# Designing an antibody Fv against a STAS domain-containing protein

The target is a STAS domain-containing protein from Pseudomonadota: MQTLTIEDELTIFTAADQKPHLLAFLNSADDLEINLSKVEEMDTAGLQLLILIKREAAQADKKLRFVMHSKVVLEILELANLTTAFGDQVILAHNEE

Starting Fv, numbered sequentially along each chain: VH: QVQLQESGPGLVKPSETLSLTCTVSGFNIGDHSHHWVRQAPGKGLEWLGVIDFLGITQYNTPFTSRLTISVDTSKNQFSLKLSSVTAADTAVYYCARMGNYVIDHWGQGTLVTVSS VL: EIVLTQSPDFQSVTPKEKVTITCRASQSVGTSLHWYQQKPDQSPKLLIKHASTLHSGIPSRFSGSGSGTDFTLTINSLEAEDAATYYCQQNRRSQLTFGQGTKLEIK

Computed backbone of the complex, before any changes:
């Protein structure tokens, strides 16, 4: 299993530059984990990037999960009604609710 | 070489729609987010909005009701439409590219005058 | 909305002086603060990215510092060609704003 931690922000200003790194990460193993504990800001563009990566992982028969959701990530997933799709094993970041 | 070039009418009548196109070259338009910024004569820079590689837009709040940004990847172009213009919309309009989380390339700018 | 306030608005400077321009953000922007130079009748040009990283091709007399809310652009030993308007810009929290600008003129 390989783990990638997303740093800082997942926004309309960062998503295009993050996309190739996330796609390359999908090729690193068959069992993959993306840690969201350090995501401090997220908008609709950031959410759409995560949806894209989850879809690409499924098409490549990779097992991908998202863990350690920060408060801002949980809030946008809740507003978009996607908590179940991305949070089957939601583990809160240290020192968060 | 990375290049961006604005084009469109330099004169627009009040209440009409300002329409500009940015043509890009030297990079894949779909690998970046793209911005419109304007500058009224003698004034500072004002961000209008952005369109990303998925076609998602974000607009500066005062413009949300009047502004449309769009992209045509087959033509290497993205566009600006600003409806219901007034003299306050007279400005130099710049298109720009974002790379490495910062606007790193700007077009030359085009002056648009709103006048009867 | 994150407001960026630059100081000073205008400064008349002598060549070879050290010049300091400040930018204060109304709330923290981390290091998502950038500096642009705009000469008369030209497009803005990126100088400093991510608060302190010199953009490729920019002379080493330019430097940036700061994080959070207080940022500084420094020009060591000003040259005549540095007469321009300088803008700070932030792109945190899905909004992009510029400072009001600082105009430098040569005495």

None of these binders has been made or assayed, so all structures and binding effects are predictions.

## 1. VL N91Q

With VL N91Q in CDR-L3, the Fv is expected to be a stronger binder, and this design becomes the parent. Both amides lie against target F13, but glutamine is a methylene longer and may fit the ring better. Nearby, the backbone hydrogen bond of VL R93 moves from target E9 to E41, while VL R93 and S94 lose their packing against target E41 and D43, respectively.

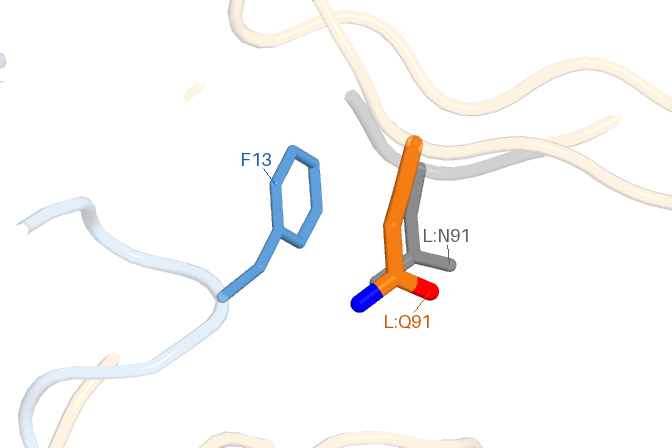
VL N91Q beside target F13, with the old side chain gray, the new one orange and the target blue. Here and below, any dashes link polar atoms that lie close in one sampled model; the text follows the consensus of the predictions, so the two can differ.

## 2. VL R92N

VL R92N, at the next CDR-L3 position, is expected to be a weaker binder and is dropped. The parent's arginine rests against target E9 and E41 and forms salt bridges with E9 and E40. Asparagine, short and neutral, only grazes E41. Hydrogen bonds appear from the VH G30 backbone to target K19 and from VH Y101 to target D8, but apparently cannot make up for the lost charge pairing.

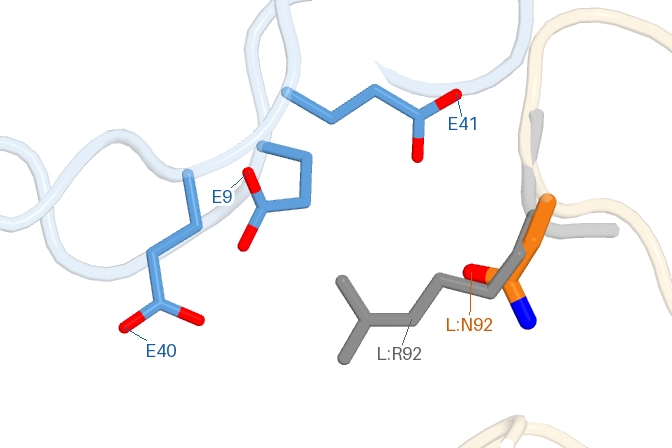
VL R92N with target E9, E40 and E41.

## 3. VL Q91M

VL Q91M leaves predicted binding about the same, so the parent keeps glutamine. Methionine meets target F13 as glutamine does. The two are similar in length but differ in polarity, which suggests that reaching the ring matters more than having an amide.

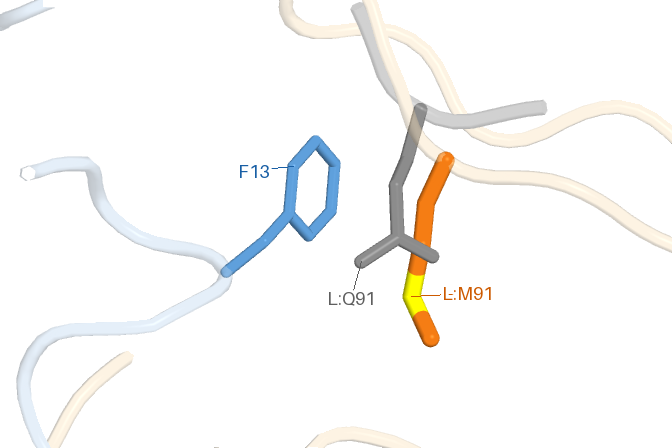
VL Q91M beside target F13.

## 4. VL R92G

The VL R92G design is expected to be a much weaker binder and is set aside. Glycine gives up the salt bridges to target E9 and E40 and hardly reaches E41, although VL S94 gains a backbone hydrogen bond to that residue. Both asparagine and glycine remove the positive charge. The larger penalty here may reflect the missing side chain and a more flexible CDR-L3.

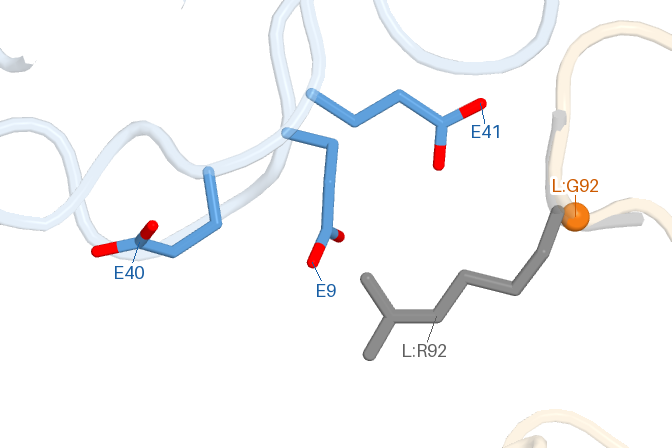
VL R92G with target E9, E40 and E41.

## 5. VH S33K/L54Y and VL S94N

Combining VH S33K/L54Y with VL S94N is expected to give a much weaker binder, and the parent stands. In the parent, VH S33 in CDR-H1 skims target I12 and A16, VH L54 in CDR-H2 leans on target Q48, and VL S94 hydrogen-bonds to target D43. The variant cannot be placed reliably on the target, so its contacts are unknown. A long lysine may crowd the serine's site, but no single edit can be blamed.

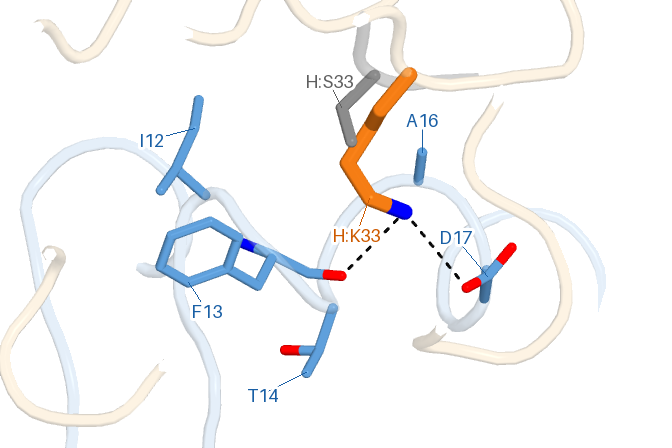
VH S33K with target I12, F13, T14, A16 and D17.

## 6. VH Q58F

VH Q58F, in CDR-H2, is expected to be a stronger binder and is carried forward. Glutamine contacts target I12, whereas phenylalanine covers both I12 and D43. A broad nonpolar ring plausibly suits the isoleucine better than an amide does. The gain comes even though VH Y101 loses its packing against target Q18 and VL R92 its salt bridge to target E40.

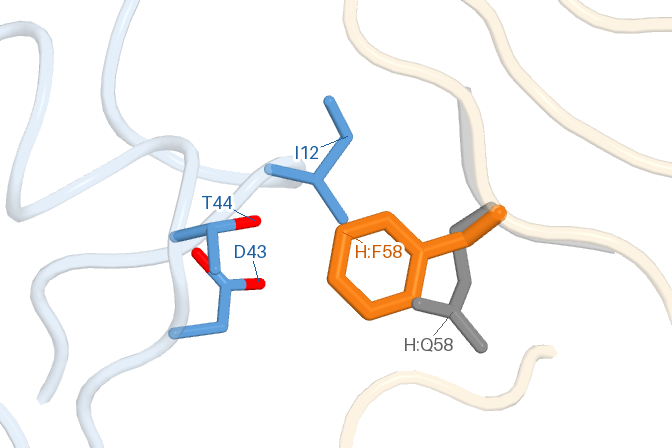
VH Q58F with target I12, D43 and T44.

## 7. VL S94Y

With VL S94Y in CDR-L3, the Fv is expected to be a much weaker binder, so serine stays. Its hydrogen bond to target D43 is lost. Tyrosine instead spreads over target T11, M42 and D43 and hydrogen-bonds to the M42 backbone, while VH I56 and Y101 pick up target T44 and Q18, respectively. The added contacts do not explain the drop, though the ring may bury the D43 carboxylate without giving it a polar partner.

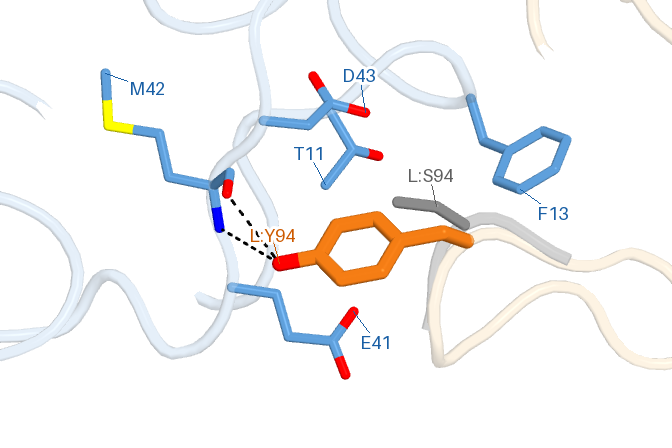
VL S94Y among target T11, F13, E41, M42 and D43.

## 8. VL R93N

VL R93N is expected to bind about as well as the parent and is not adopted. Either residue hydrogen-bonds to target E41 through the backbone, which probably explains why this CDR-L3 arginine can be spared. Target E41 also gains a salt bridge with VL R92 and a backbone hydrogen bond with VL S94, and VH Y101 meets target Q18, all without net benefit.

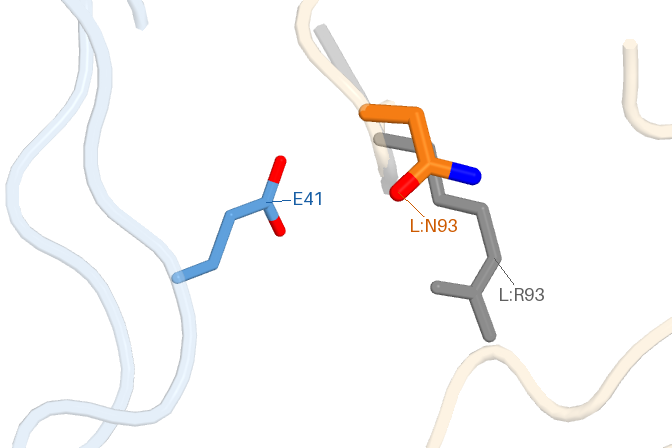
VL R93N beside target E41.

## 9. VH L54F

Predicted binding is essentially unchanged by VH L54F, and the parent retains leucine. Leucine touches target Q48, while phenylalanine extends along that helix to L49 and L52 as well. VH Y101 again gains target Q18. There appears to be room for a ring here, but the contacts do not show why the extra hydrophobic coverage brings no advantage.

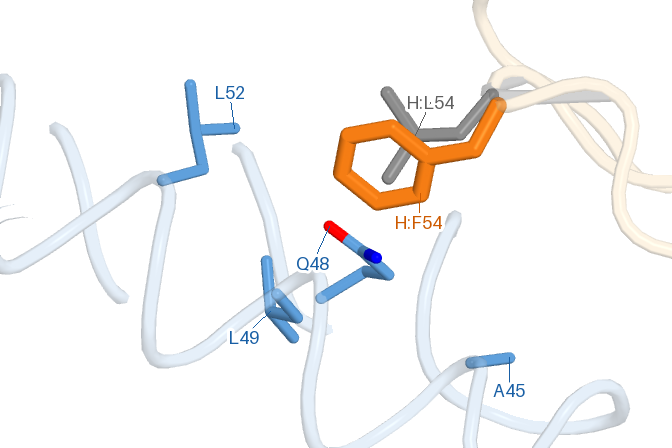
VH L54F with target A45, Q48, L49 and L52.

## 10. VH V50Y/L54R/Y101N

VH V50Y/L54R/Y101N is expected to be a much weaker binder and is discarded. In the parent, VH V50 and L54 of CDR-H2 sit against target I12 and Q48, respectively. VH Y101 of CDR-H3 covers target T14 and D17 and makes a backbone hydrogen bond to D17. No dependable binding mode emerges for the variant. Crowding at target I12, a new charge beside the helix and loss of the CDR-H3 ring could each contribute.

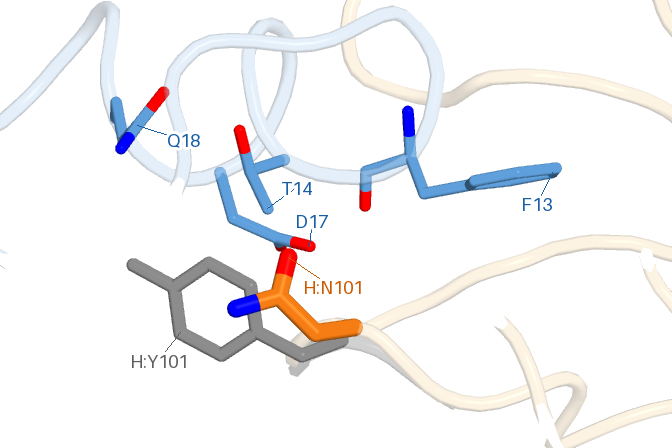
VH Y101N overlaid on the parent's pose, with target F13, T14, D17 and Q18.

## 11. VH D31V

The CDR-H1 edit VH D31V is expected to make a weaker binder, so aspartate remains. Both residues only brush target A16, and the contacts leave the loss unexplained. A position at the rim may simply suit a well-solvated side chain better than a hydrophobic one.

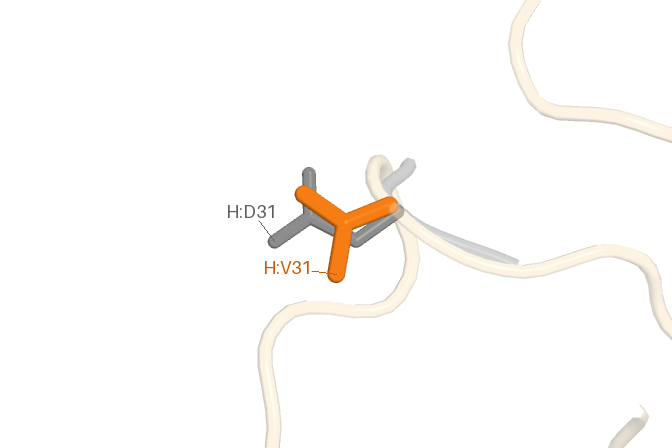
VH D31V, with no target residue near enough to draw.

## 12. VH H32Y and VL Q91E/R93G

The design carrying VH H32Y and VL Q91E/R93G is expected to be a much weaker binder and is not kept. In the parent, VH H32 of CDR-H1 has marginal contact with target A16, VL Q91 lies on target F13, and the VL R93 backbone bonds to target E41. The new complex is too uncertain to assign contacts. Adding an acid and removing an arginine near the target's acidic loops could cause repulsion, but the edits' effects cannot be separated.

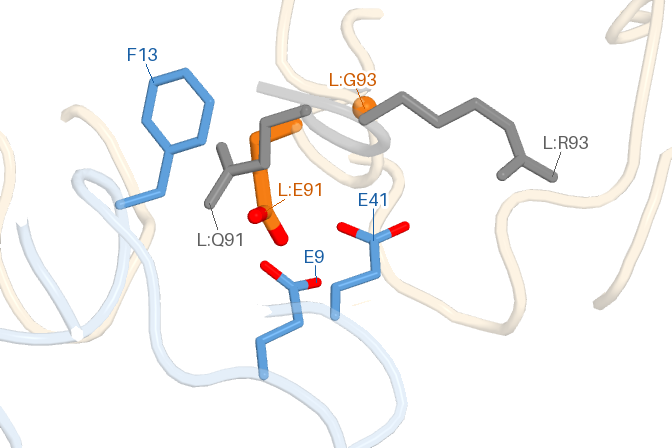
VL Q91E/R93G overlaid on the parent's pose, with target E9, F13 and E41.

## 13. VL S32K/R92K/L96I

VL S32K/R92K/L96I is expected to be a stronger binder and becomes the parent. VL S32 in CDR-L1 has no lasting target contact, but lysine there lies along target E9 and forms salt bridges with D8, E9 and E41. VL position 92 meanwhile gives up its bridges to target D8 and E9, its lysine scarcely reaching E41. VL I96 keeps leucine's contact with target F13, while framework residue VH W47 loses its own.

Charge pairing thus passes from CDR-L3 to CDR-L1. That may explain why replacing VL R92 is tolerated here, unlike in designs 2 and 4, although the gain belongs to the edits as a set.

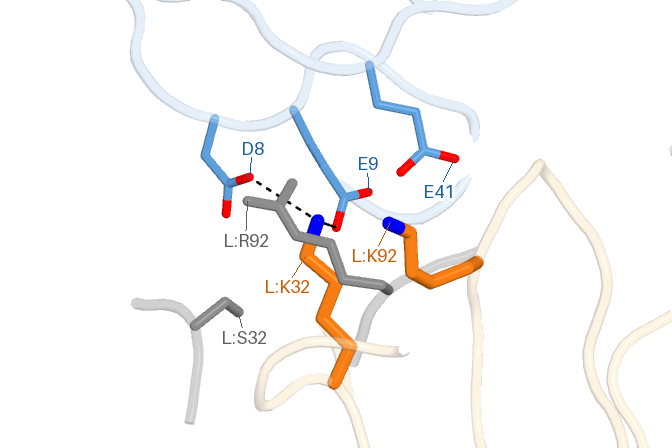
VL S32K/R92K with target D8, E9 and E41.

## 14. VH Y101L and VL R93N/S94K

Together, VH Y101L and VL R93N/S94K are expected to yield a much weaker binder, leaving the parent in place. VH L101 touches target E9, F13 and T14 but lacks tyrosine's packing and backbone hydrogen bond with D17. VL N93 loses the backbone bond to target E41. VL K94 trades serine's hydrogen bond to target D43 for packing against T11 and D43 and a salt bridge with E41, which VL K32 no longer bridges.

Elsewhere, VH D31 pairs with target K19, VH I56 gains target T44, and VH F53 loses target A15. Since VL R93N alone is neutral on an earlier parent, the other edits or the combination are the likelier cause.

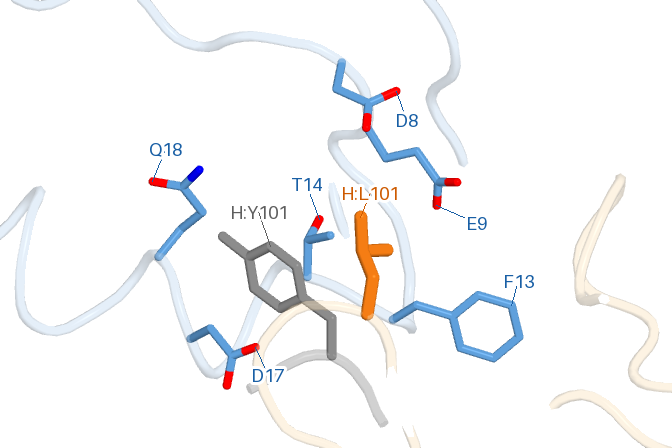
VH Y101L with target D8, E9, F13, T14, D17 and Q18.

## 15. VH F58I

VH F58I is expected to be a comparable binder, and phenylalanine stays. Isoleucine holds on to target I12 but not D43. VH I56 also loses target I12, while VL K92 settles against target E41. Taken with design 6, this suggests that nonpolar contact with target I12 matters more here than an aromatic ring.

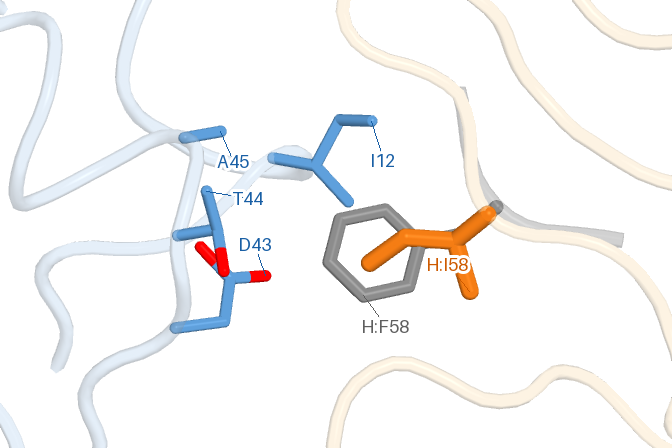
VH F58I with target I12, D43, T44 and A45.

## Final design and what the target wants

Design 13 is the best overall. It carries VH Q58F and VL S32K/N91Q/R92K/L96I, has a confidently modelled interface, and is expected to be a much stronger binder than the starting Fv.

Final sequence: VH: QVQLQESGPGLVKPSETLSLTCTVSGFNIGDHSHHWVRQAPGKGLEWLGVIDFLGITFYNTPFTSRLTISVDTSKNQFSLKLSSVTAADTAVYYCARMGNYVIDHWGQGTLVTVSS VL: EIVLTQSPDFQSVTPKEKVTITCRASQSVGTKLHWYQQKPDQSPKLLIKHASTLHSGIPSRFSGSGSGTDFTLTINSLEAEDAATYYCQQQKRSQITFGQGTKLEIK

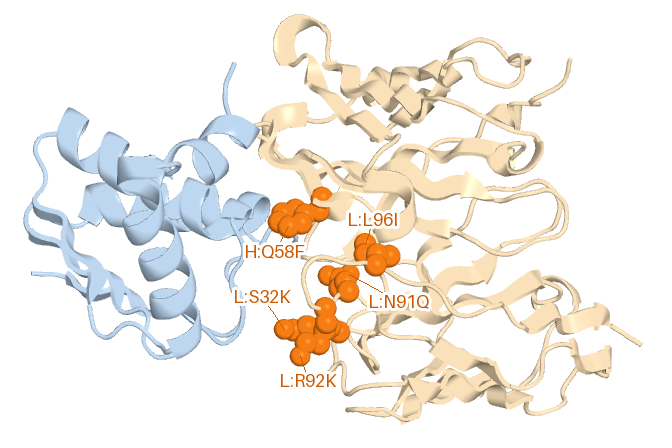
The final complex, with the target pale blue, the binder pale orange and side chains that differ from the start as orange spheres.

The predictions favor close packing around target I12 and F13. VH V50, D52, I56 and F58 surround I12, with phenylalanine or isoleucine serving at VH 58. VH H35 and M98 and VL Q91 and I96 surround F13, with glutamine or methionine serving at VL 91.

They also favor a long, positive side chain that reaches the acidic patch around target D8, E9 and E41, from VL K32 or R92. The best design keeps a small hydrogen-bonding serine at VL 94 for target D43, tyrosine at VH 101 over target T14 and D17, and backbone bonds from VH N100 and Y101 to D17. VH F53, never edited, covers target A15, A16 and K19.

The predictions argue against removing the VL 92 charge without a substitute, a bulky residue at VL 94, and valine at VH 31. Enlarging VH L54 to phenylalanine adds contact but no expected affinity.